The target is the bacterial cell division protein ZapA: MAEETQVVKVSIFGSEYPIRAGLSDEDYIREVAAFVDARMHEIQGAMKPSSTLKVAILAALNIADELLSTQVDRERLLSSHHEKITSLSDRLDDLLSQS

The starting antibody Fv, with its heavy (HC) and light (LC) chains each numbered sequentially: VH: DVQLQESGPSLVKPSQTLSLTCSVTGDSVSRRRWSWIRKFPGNRLEYMGYVGLLGLTFYNPSLKSRISITRDTSKNQYYLDLNSVTTEDTATYYCANGYRGYWGQGTLVTVSA VL: DIVLTQSPATLSVTPGNSVSLSCRASQSVIRFLHWYQQKSHESPRLLIKYASTRASGIPSRFRGRGRGTRFRLSINSVETEDFGMYFCQQSLYAPYTFGGGTKLEIK

Structure prediction before any mutation:
């Protein structure tokens, strides 16, 4: 059976976007949209970029940084990443020394 | 292991600029959002602002143009400048990345004639 | 700015009993709500991040719940080391404001 869907209209940085989602996903979709909207407004207040596209790109960079920083912390807590870090550092040094 | 340490004067006169340094070890100051937070007498915490990715800053509107947060990646430090202080700026100042669990020890700054 | 209202302001408890602390936001912060403990003369210590995730090294007697505007921190079987101040903080809308705190004290 095909899963039932609906269109959820969300407001992000002053514009509305229709998002197709499962019937049980409306709250999640609105929360994701609210988070993106909050981060875009934060960029606008901090930097006042000349276009909405620049605001969106900077917000995406901030969100990605927040996500990737959390992931690095979890891996550090789970332990043996010292060996992985050393190996990557050695391989990078080898590549940079090649001419 | 990430450690944060505040340094700077403990006494500042009204109308002067409060300047504090946060020394970061165990992580790069360029990789995270690094914040300043202060605790007033009476246990009220105020989020002052941050410096983060690409040098992007955010300042609490309640501090308006009085606040500046900067960083020096070569020294792995970030800084707070708060201009035109009054006795109402007396507080314990923390450098922090709080919801990642990193807080400095805090430094009490008293603003007094 | 998002106002976080913590209640009660002071909570007296006998060690061994369980307590629940409240934090209410003036508008939804989704799950972007964090809890801190601060003992006298110490820096804040992260207990719970993102409403319900315990920070590293935090005992399982600390549990966070909530979403939207209503959040709770539970401490099962309070130990003497748990007395001190507890603050909530939201990180959805800058400035990332704090609650006024709850003092947990021995009865």
């Amino acid at each position: 059976m095909a899963e039932e869907t609906q269109v959820v209209k969300v407001s992000i940085f002053g514009s509305e976007y229709p998002i197709r989602a499962g019937l049980s996903d409306e709250d999640y979709i609105r929360e994701v949209a609210a988070f993106v909207d909050a981060r875009m407004h934060e960029i606008q207040g901090a930097m006042k970029p000349s276009s909405t596209l620049k605001v969106a790109i900077l917000a995406a960079l901030n969100i990605a940084d927040e996500l990737l920083s959390t992931q690095v912390d979890r891996e550090r807590l789970l332990s043996s990443h010292h060996e992985k870090i050393t190996s990557l550092s050695d391989r990078l040094d080898d590549l940079l020394s090649q001419s | 292991d990430v450690q944060l340490q505040e340094s700077g004067p403990s006494l500042v006169k009204p109308s002067q600029t409060l300047s504090l340094t946060c020394s970061v070890t165990g992580d790069s100051v360029s990789r995270r959002r690094w914040s300043w937070i202060r605790k007033f007498p009476g246990n009220r915490l105020e989020y002052m602002g941050y410096v983060g990715l690409l040098g992007l800053t955010f300042y609490n509107p309640s501090l308006k143009s009085r606040i500046s947060i900067t960083r020096d990646t070569s020294k792995n430090q970030y800084y707070l400048d708060l201009n035109s202080v009054t006795t109402e700026d007396t507080a314990t100042y923390y450098c922090a990345n709080g919801y990642r669990g990193y807080w400095g020890q805090g430094t009490l700054v008293t603003v007094s004639a | 700015d998002i106002v976080l209202t913590q209640s009660p302001a002071t909570l007296s408890v006998t060690p061994g009993n369980s307590v629940s602390l409240s934090c209410r936001a003036s508008q939804s912060v989704i799950r972007f709500l964090h809890w801190y403990q601060q003992k006298s003369h110490e820096s804040p210590r992260l207990l719970i991040k993102y409403a319900s995730t315990r920070a590293s090294g935090i005992p399982s007697r600390f549990r966070g719940r909530g979403r939207g505007t209503r959040f709770r921190l539970s401490i099962n079987s309070v130990e003497t080391e748990d007395f001190g101040m507890y603050f909530c903080q939201q990180s959805l809308y800058a400035p990332y404001t704090f609650g006024g705190g709850t003092k947990l004290e021995i009865k």

The structures and binding effects described here may be plausible, but all are computed rather than measured.

## Round 1: HC 99 and LC 30

The mutations are Y to K at HC position 99, which grazes target E66, and I to S at LC position 30, which rests against target E31. Next to the baseline, the starting design, this variant is predicted to bind about equally well and is not kept. HC K99 forms a salt bridge with E66 but also approaches the target's positive R39, so attraction and repulsion may cancel. LC S30 trades packing on E31 for a hydrogen bond.

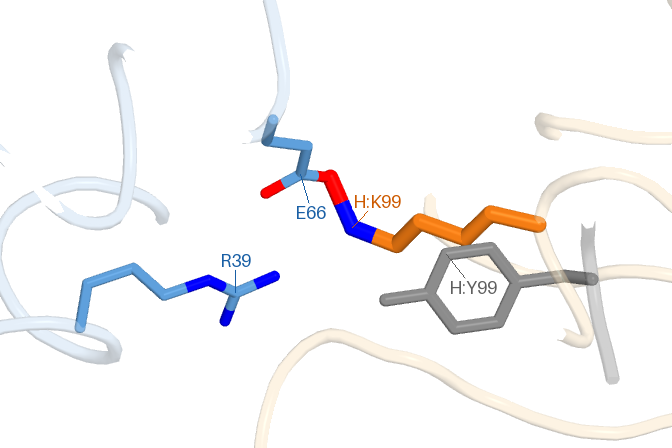
HC Y to K at position 99 with target R39 and E66; close-ups show old side chains in gray, new ones in orange and target residues in blue. These views use one predicted model apiece and draw its polar contacts as dashes; the description keeps to bonds found in a majority of the models.

## Round 2: LC 92 and LC 94

In CDR-L3, L goes to Y at position 92 and A to I at position 94. LC L92 sits against target F35 and A38 and hydrogen-bonds to R39 through its backbone, while LC A94 lies against target E42. Predicted affinity goes down, and the baseline stays. LC I94 still meets E42, but Y92 holds only A38. Losing both F35 and the bond to R39 is the likely cost.

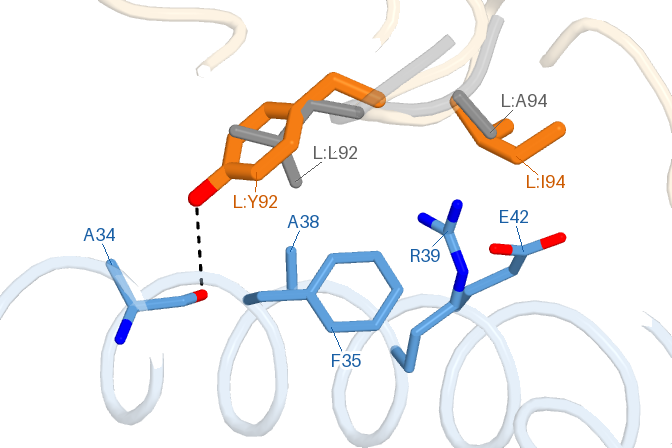
LC L to Y at position 92 and A to I at position 94, with target F35, A38, R39 and E42.

## Round 3: HC 50 and LC 50

Position 50 changes from Y to W in the HC and from Y to L in the LC. The HC tyrosine packs against and hydrogen-bonds to target E42; the LC tyrosine hydrogen-bonds to target E66. For this pair, computed binding is lower, so it is dropped. HC W50 keeps only the packing, LC L50 finds no lasting contact, and the Fv shifts. The hydroxyls, good partners for carboxylates, are probably what is missed.

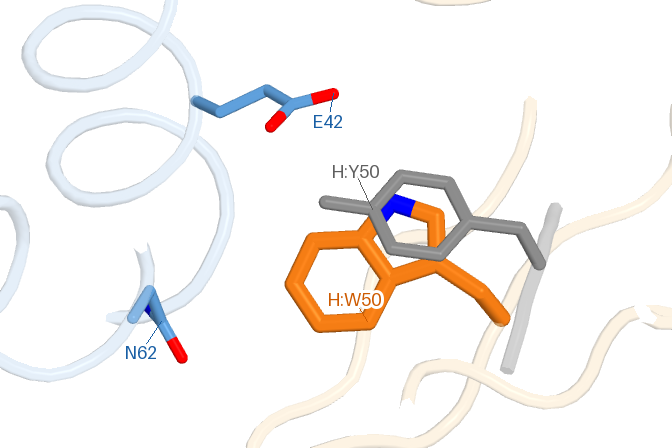
HC Y to W at position 50, with target E42 and N62.

## Round 4: LC 92 and LC 94

The LC takes L to K at position 92 and A to V at position 94, replacing the residues that meet target F35, A38, R39 and E42. Modelled binding falls far short of the baseline, which stands. No reliable binding pose emerges, leaving no contacts to read. A lysine would plausibly be unwelcome on a nonpolar patch beside R39, though the valine may contribute too.

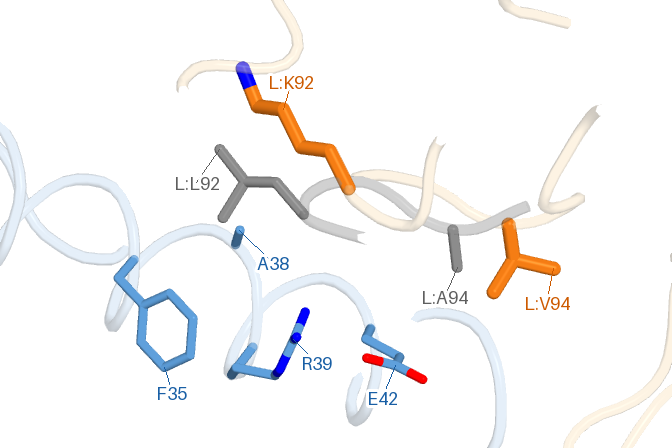
LC L to K at position 92 and A to V at position 94, with target F35, A38, R39 and E42.

## Round 5: LC 92 and LC 94

The mutations are LC L to Y at position 92, over target F35, A38 and R39, and A to Y at position 94, beside target E42. The affinity prediction marks a decline, and neither is kept. LC Y92 reaches target A34 and A38 but again gives up F35 and R39, while Y94 only brushes E42. HC F58 gains packing on target E42, I43 and A46, apparently too little to compensate.

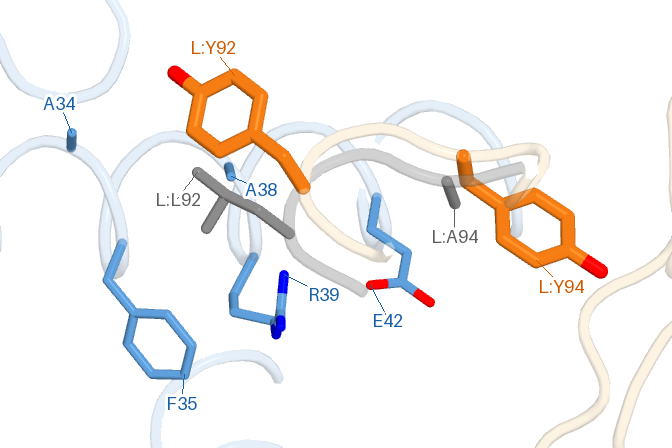
LC L to Y at position 92 and A to Y at position 94, with target A34, F35, A38, R39 and E42.

## Round 6: HC 52 and LC 91

G goes to L at HC position 52, which has no consistent target contact, and S to F at LC position 91, whose backbone hydrogen-bonds to target R39. Next to the baseline, this variant is predicted to bind better, and it becomes the new baseline. HC L52 grazes target I43 and N62, while LC F91 loses the hydrogen bond. HC R32 exchanges its salt bridge to target D73 for one to D65. The leucine may fill space or steady CDR-H2, but such light contacts don't explain the gain.

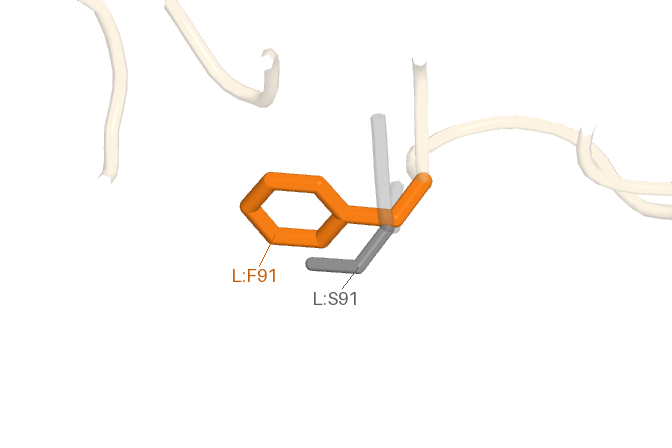
LC S to F at position 91, with no target residue near enough to draw.

## Round 7: HC 50 and LC 92

Next come Y to R at HC position 50, a hydrogen-bond partner of target E42, and L to W at LC position 92, over target F35 and A38. Predicted affinity goes down sharply, and the pair is discarded. There is no dependable pose to inspect. Arginine could in principle pair with E42, but HC R33 already does, and tryptophan may be too bulky for the leucine's site.

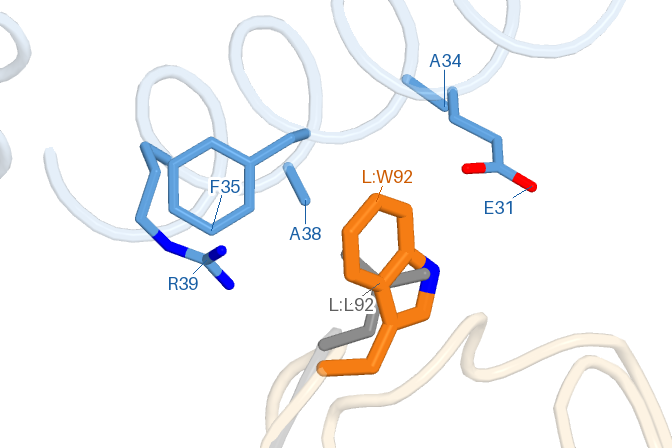
LC L to W at position 92, with target F35, A38 and R39 among the residues drawn.

## Round 8: HC 58 and LC 94

F goes to L at HC position 58, which skims target E42 and A46, and A to F at LC position 94, now only lightly touching E42. For this variant, computed binding is roughly steady, so the baseline remains. HC L58 settles against target E42, G45 and A46, and LC F94 against E42, but HC Y50 and L53 lose packing, perhaps an even trade. Position 94 can apparently accept bulk, which casts more suspicion on position 92 in the earlier pairs.

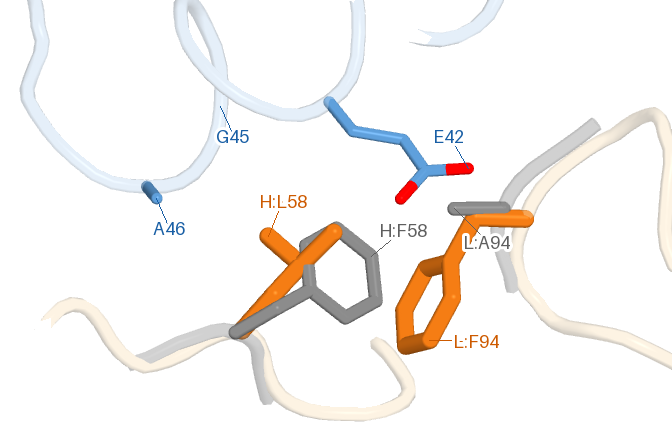
HC F to L at position 58 and LC A to F at position 94, with target E42, G45 and A46.

## Round 9: HC 33 and LC 32

The mutations are R to W at HC position 33 and F to D at LC position 32. The arginine forms a salt bridge with target E42, close to R39; the phenylalanine lies against target E31 and F35. Modelled binding badly underperforms the baseline, and neither is retained. HC W33 contacts target E66 instead, and LC D32 keeps only F35. Losing the bridge and placing a carboxylate against an aromatic ring could both hurt.

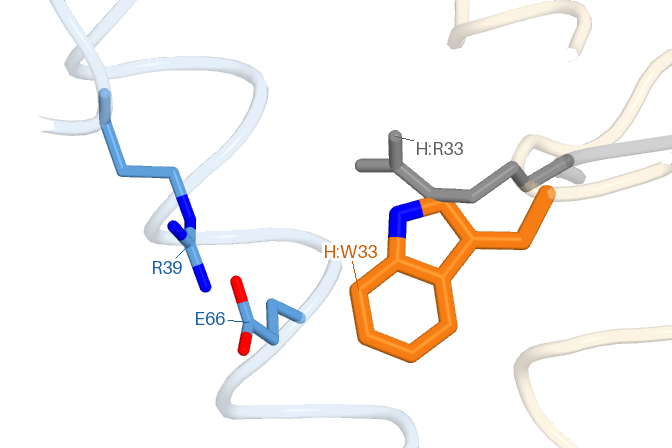
HC R to W at position 33, with target R39 and E66 and the old binder overlaid on the new pose.

## Round 10: HC 57 and LC 91

T goes to I at HC position 57, which just reaches target A46, and F back to S at LC position 91, which just reaches target R39. The affinity prediction shows an improvement, making this the baseline. LC S91 recovers its backbone bond to R39, while HC I57 remains marginal. The pose shifts: the HC L53 backbone bonds to target N62, and HC L56 meets target I43. The restored bond and reseated CDR-H2 probably help, though the mutations cannot be credited separately.

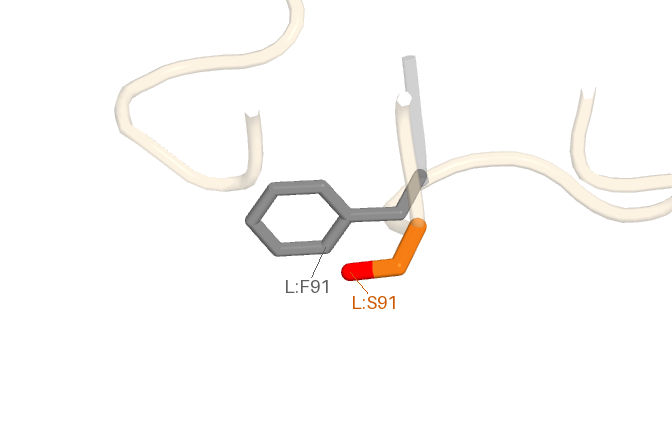
LC F to S at position 91, with no target residue within drawing range.

## Round 11: HC 31 and HC 58

The HC takes R to K at position 31, in faint contact with target D65, and F to I at position 58, in faint contact with target E42, G45 and A46. Next to the baseline, the variant is expected to bind about as well and is not adopted. HC K31 has no stable partner, and I58 packs against E42 and A46 as LC A94 leaves E42. Position 58 seems tolerant of different hydrophobic shapes.

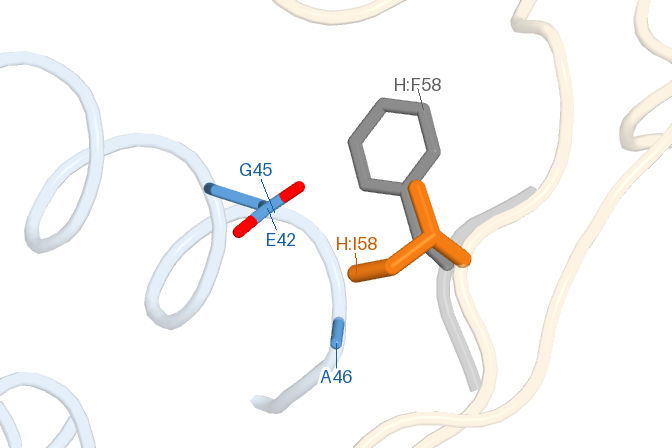
HC F to I at position 58, with target E42, G45 and A46.

## Round 12: HC 53 and HC 54

L goes to F at both position 53 and position 54 of CDR-H2. HC L53 lies against target L61 and D65, with its backbone bonded to N62; HC L54 only grazes target L58 and L61. Predicted affinity goes up, and both mutations enter the baseline. HC F53 retains L61 and D65 without the backbone bond, while F54 spreads across target I43, L58, L61 and N62. HC R33 now hydrogen-bonds to N62 and escapes its proximity to R39. The rings likely cover this largely hydrophobic patch more fully, with the visible gain at F54.

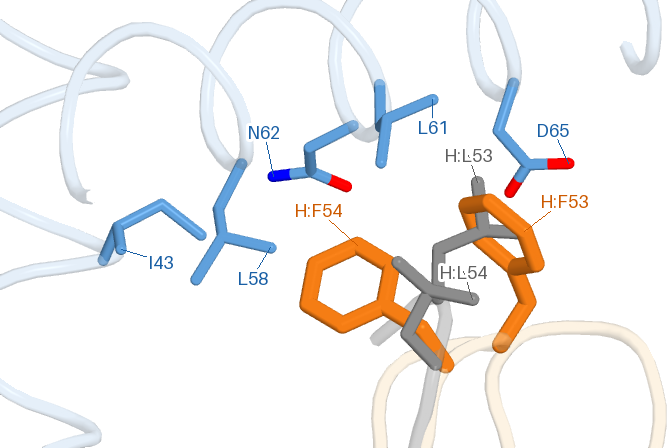
HC L to F at positions 53 and 54, with target I43, L58, L61, N62 and D65.

## Round 13: LC 30 and LC 32

The LC takes I to R at position 30, against target E31, and F to R at position 32, against target F35. For this pair, computed binding is much lower, and the baseline holds. LC R30 touches E31 without forming a salt bridge. LC R32 keeps F35 and bridges to target E66 but crowds R39, which loses its bond to LC S91. Disturbing R39 and removing the aromatic ring probably outweigh the new bridge.

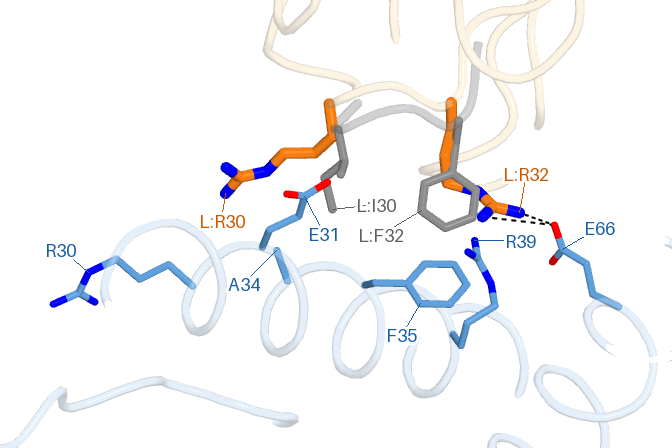
LC I to R at position 30 and F to R at position 32, with target E31, F35, R39 and E66.

## Round 14: HC 99 and LC 92

Y goes to H at HC position 99, now packed against target E66 and S69, and L to V at LC position 92, over target F35 and A38. Modelled binding trails the baseline by a wide margin, so both are dropped. HC H99 keeps only E66. LC V92 preserves the backbone bond to target R39 but loses F35 and A38, suggesting that valine is too short and the bond alone is insufficient.

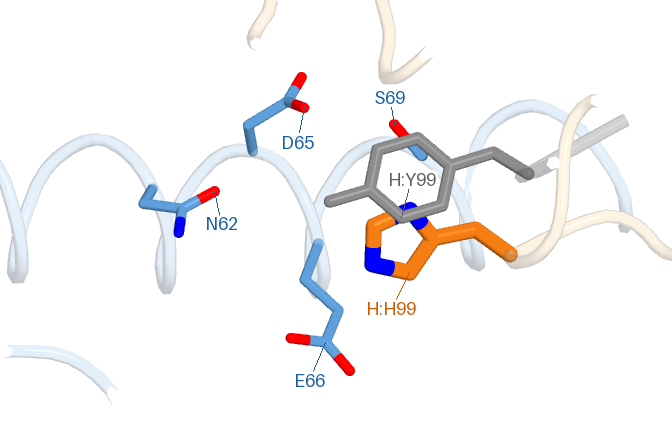
HC Y to H at position 99, with target N62, D65, E66 and S69.

## Round 15: HC 99 and LC 32

The mutations are Y to D at HC position 99, against target E66 and S69, and F to L at LC position 32, against target F35. The affinity prediction indicates a decline, leaving the baseline unchanged. HC D99 abandons both partners and merely brushes target D73, while LC L32 still meets F35. An aspartate probably suits this acidic stretch poorly, and leucine may not match ring-to-ring packing.

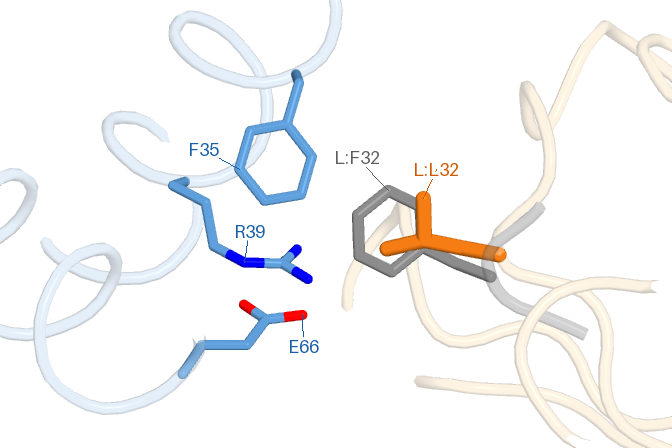
LC F to L at position 32, with target F35, R39 and E66.

## What the predictions favor

The best design overall comes from round 12: VH: DVQLQESGPSLVKPSQTLSLTCSVTGDSVSRRRWSWIRKFPGNRLEYMGYVLFFGLIFYNPSLKSRISITRDTSKNQYYLDLNSVTTEDTATYYCANGYRGYWGQGTLVTVSA VL: DIVLTQSPATLSVTPGNSVSLSCRASQSVIRFLHWYQQKSHESPRLLIKYASTRASGIPSRFRGRGRGTRFRLSINSVETEDFGMYFCQQSLYAPYTFGGGTKLEIK

It has a confidently modelled interface and is predicted to bind far better than the start. Its lasting mutations all lie in CDR-H2: G to L at position 52, L to F at positions 53 and 54, and T to I at position 57.

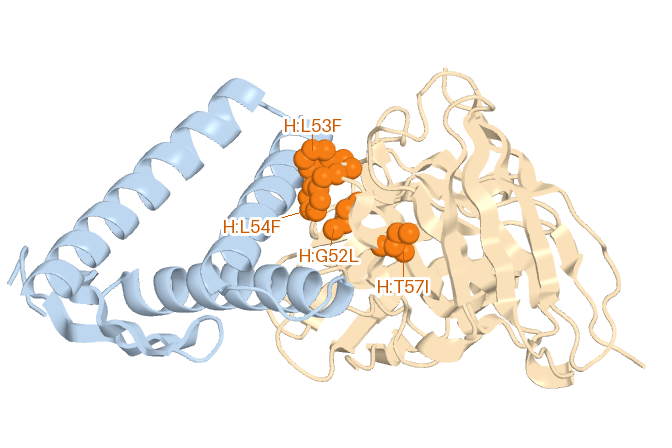
The whole final complex, with the target in pale blue, the binder in pale orange and side chains that differ from the start as orange spheres.

The predictions favor large hydrophobic side chains at HC 52 to 54, over target I43, L58, L61 and N62. Around target F35 and A38, they favor an aromatic ring at LC 32 and leucine at LC 92, where every variant with a replacement loses ground. The target's glutamates suit hydrogen-bond donors and positive partners: HC R33, HC Y50 and LC Y96 for E42, LC Y50 for E66, and LC R67 for E31. Target R39 is well served by the backbone at LC 91 and 92. HC 58 and LC 94 appear more permissive.

Since mutations come in pairs, advice on single positions remains an inference. The predictions argue against removing either tyrosine at position 50, putting charges on the F35 patch or placing an acid at HC 99, and show no benefit from a salt bridge that brings positive charge beside target R39.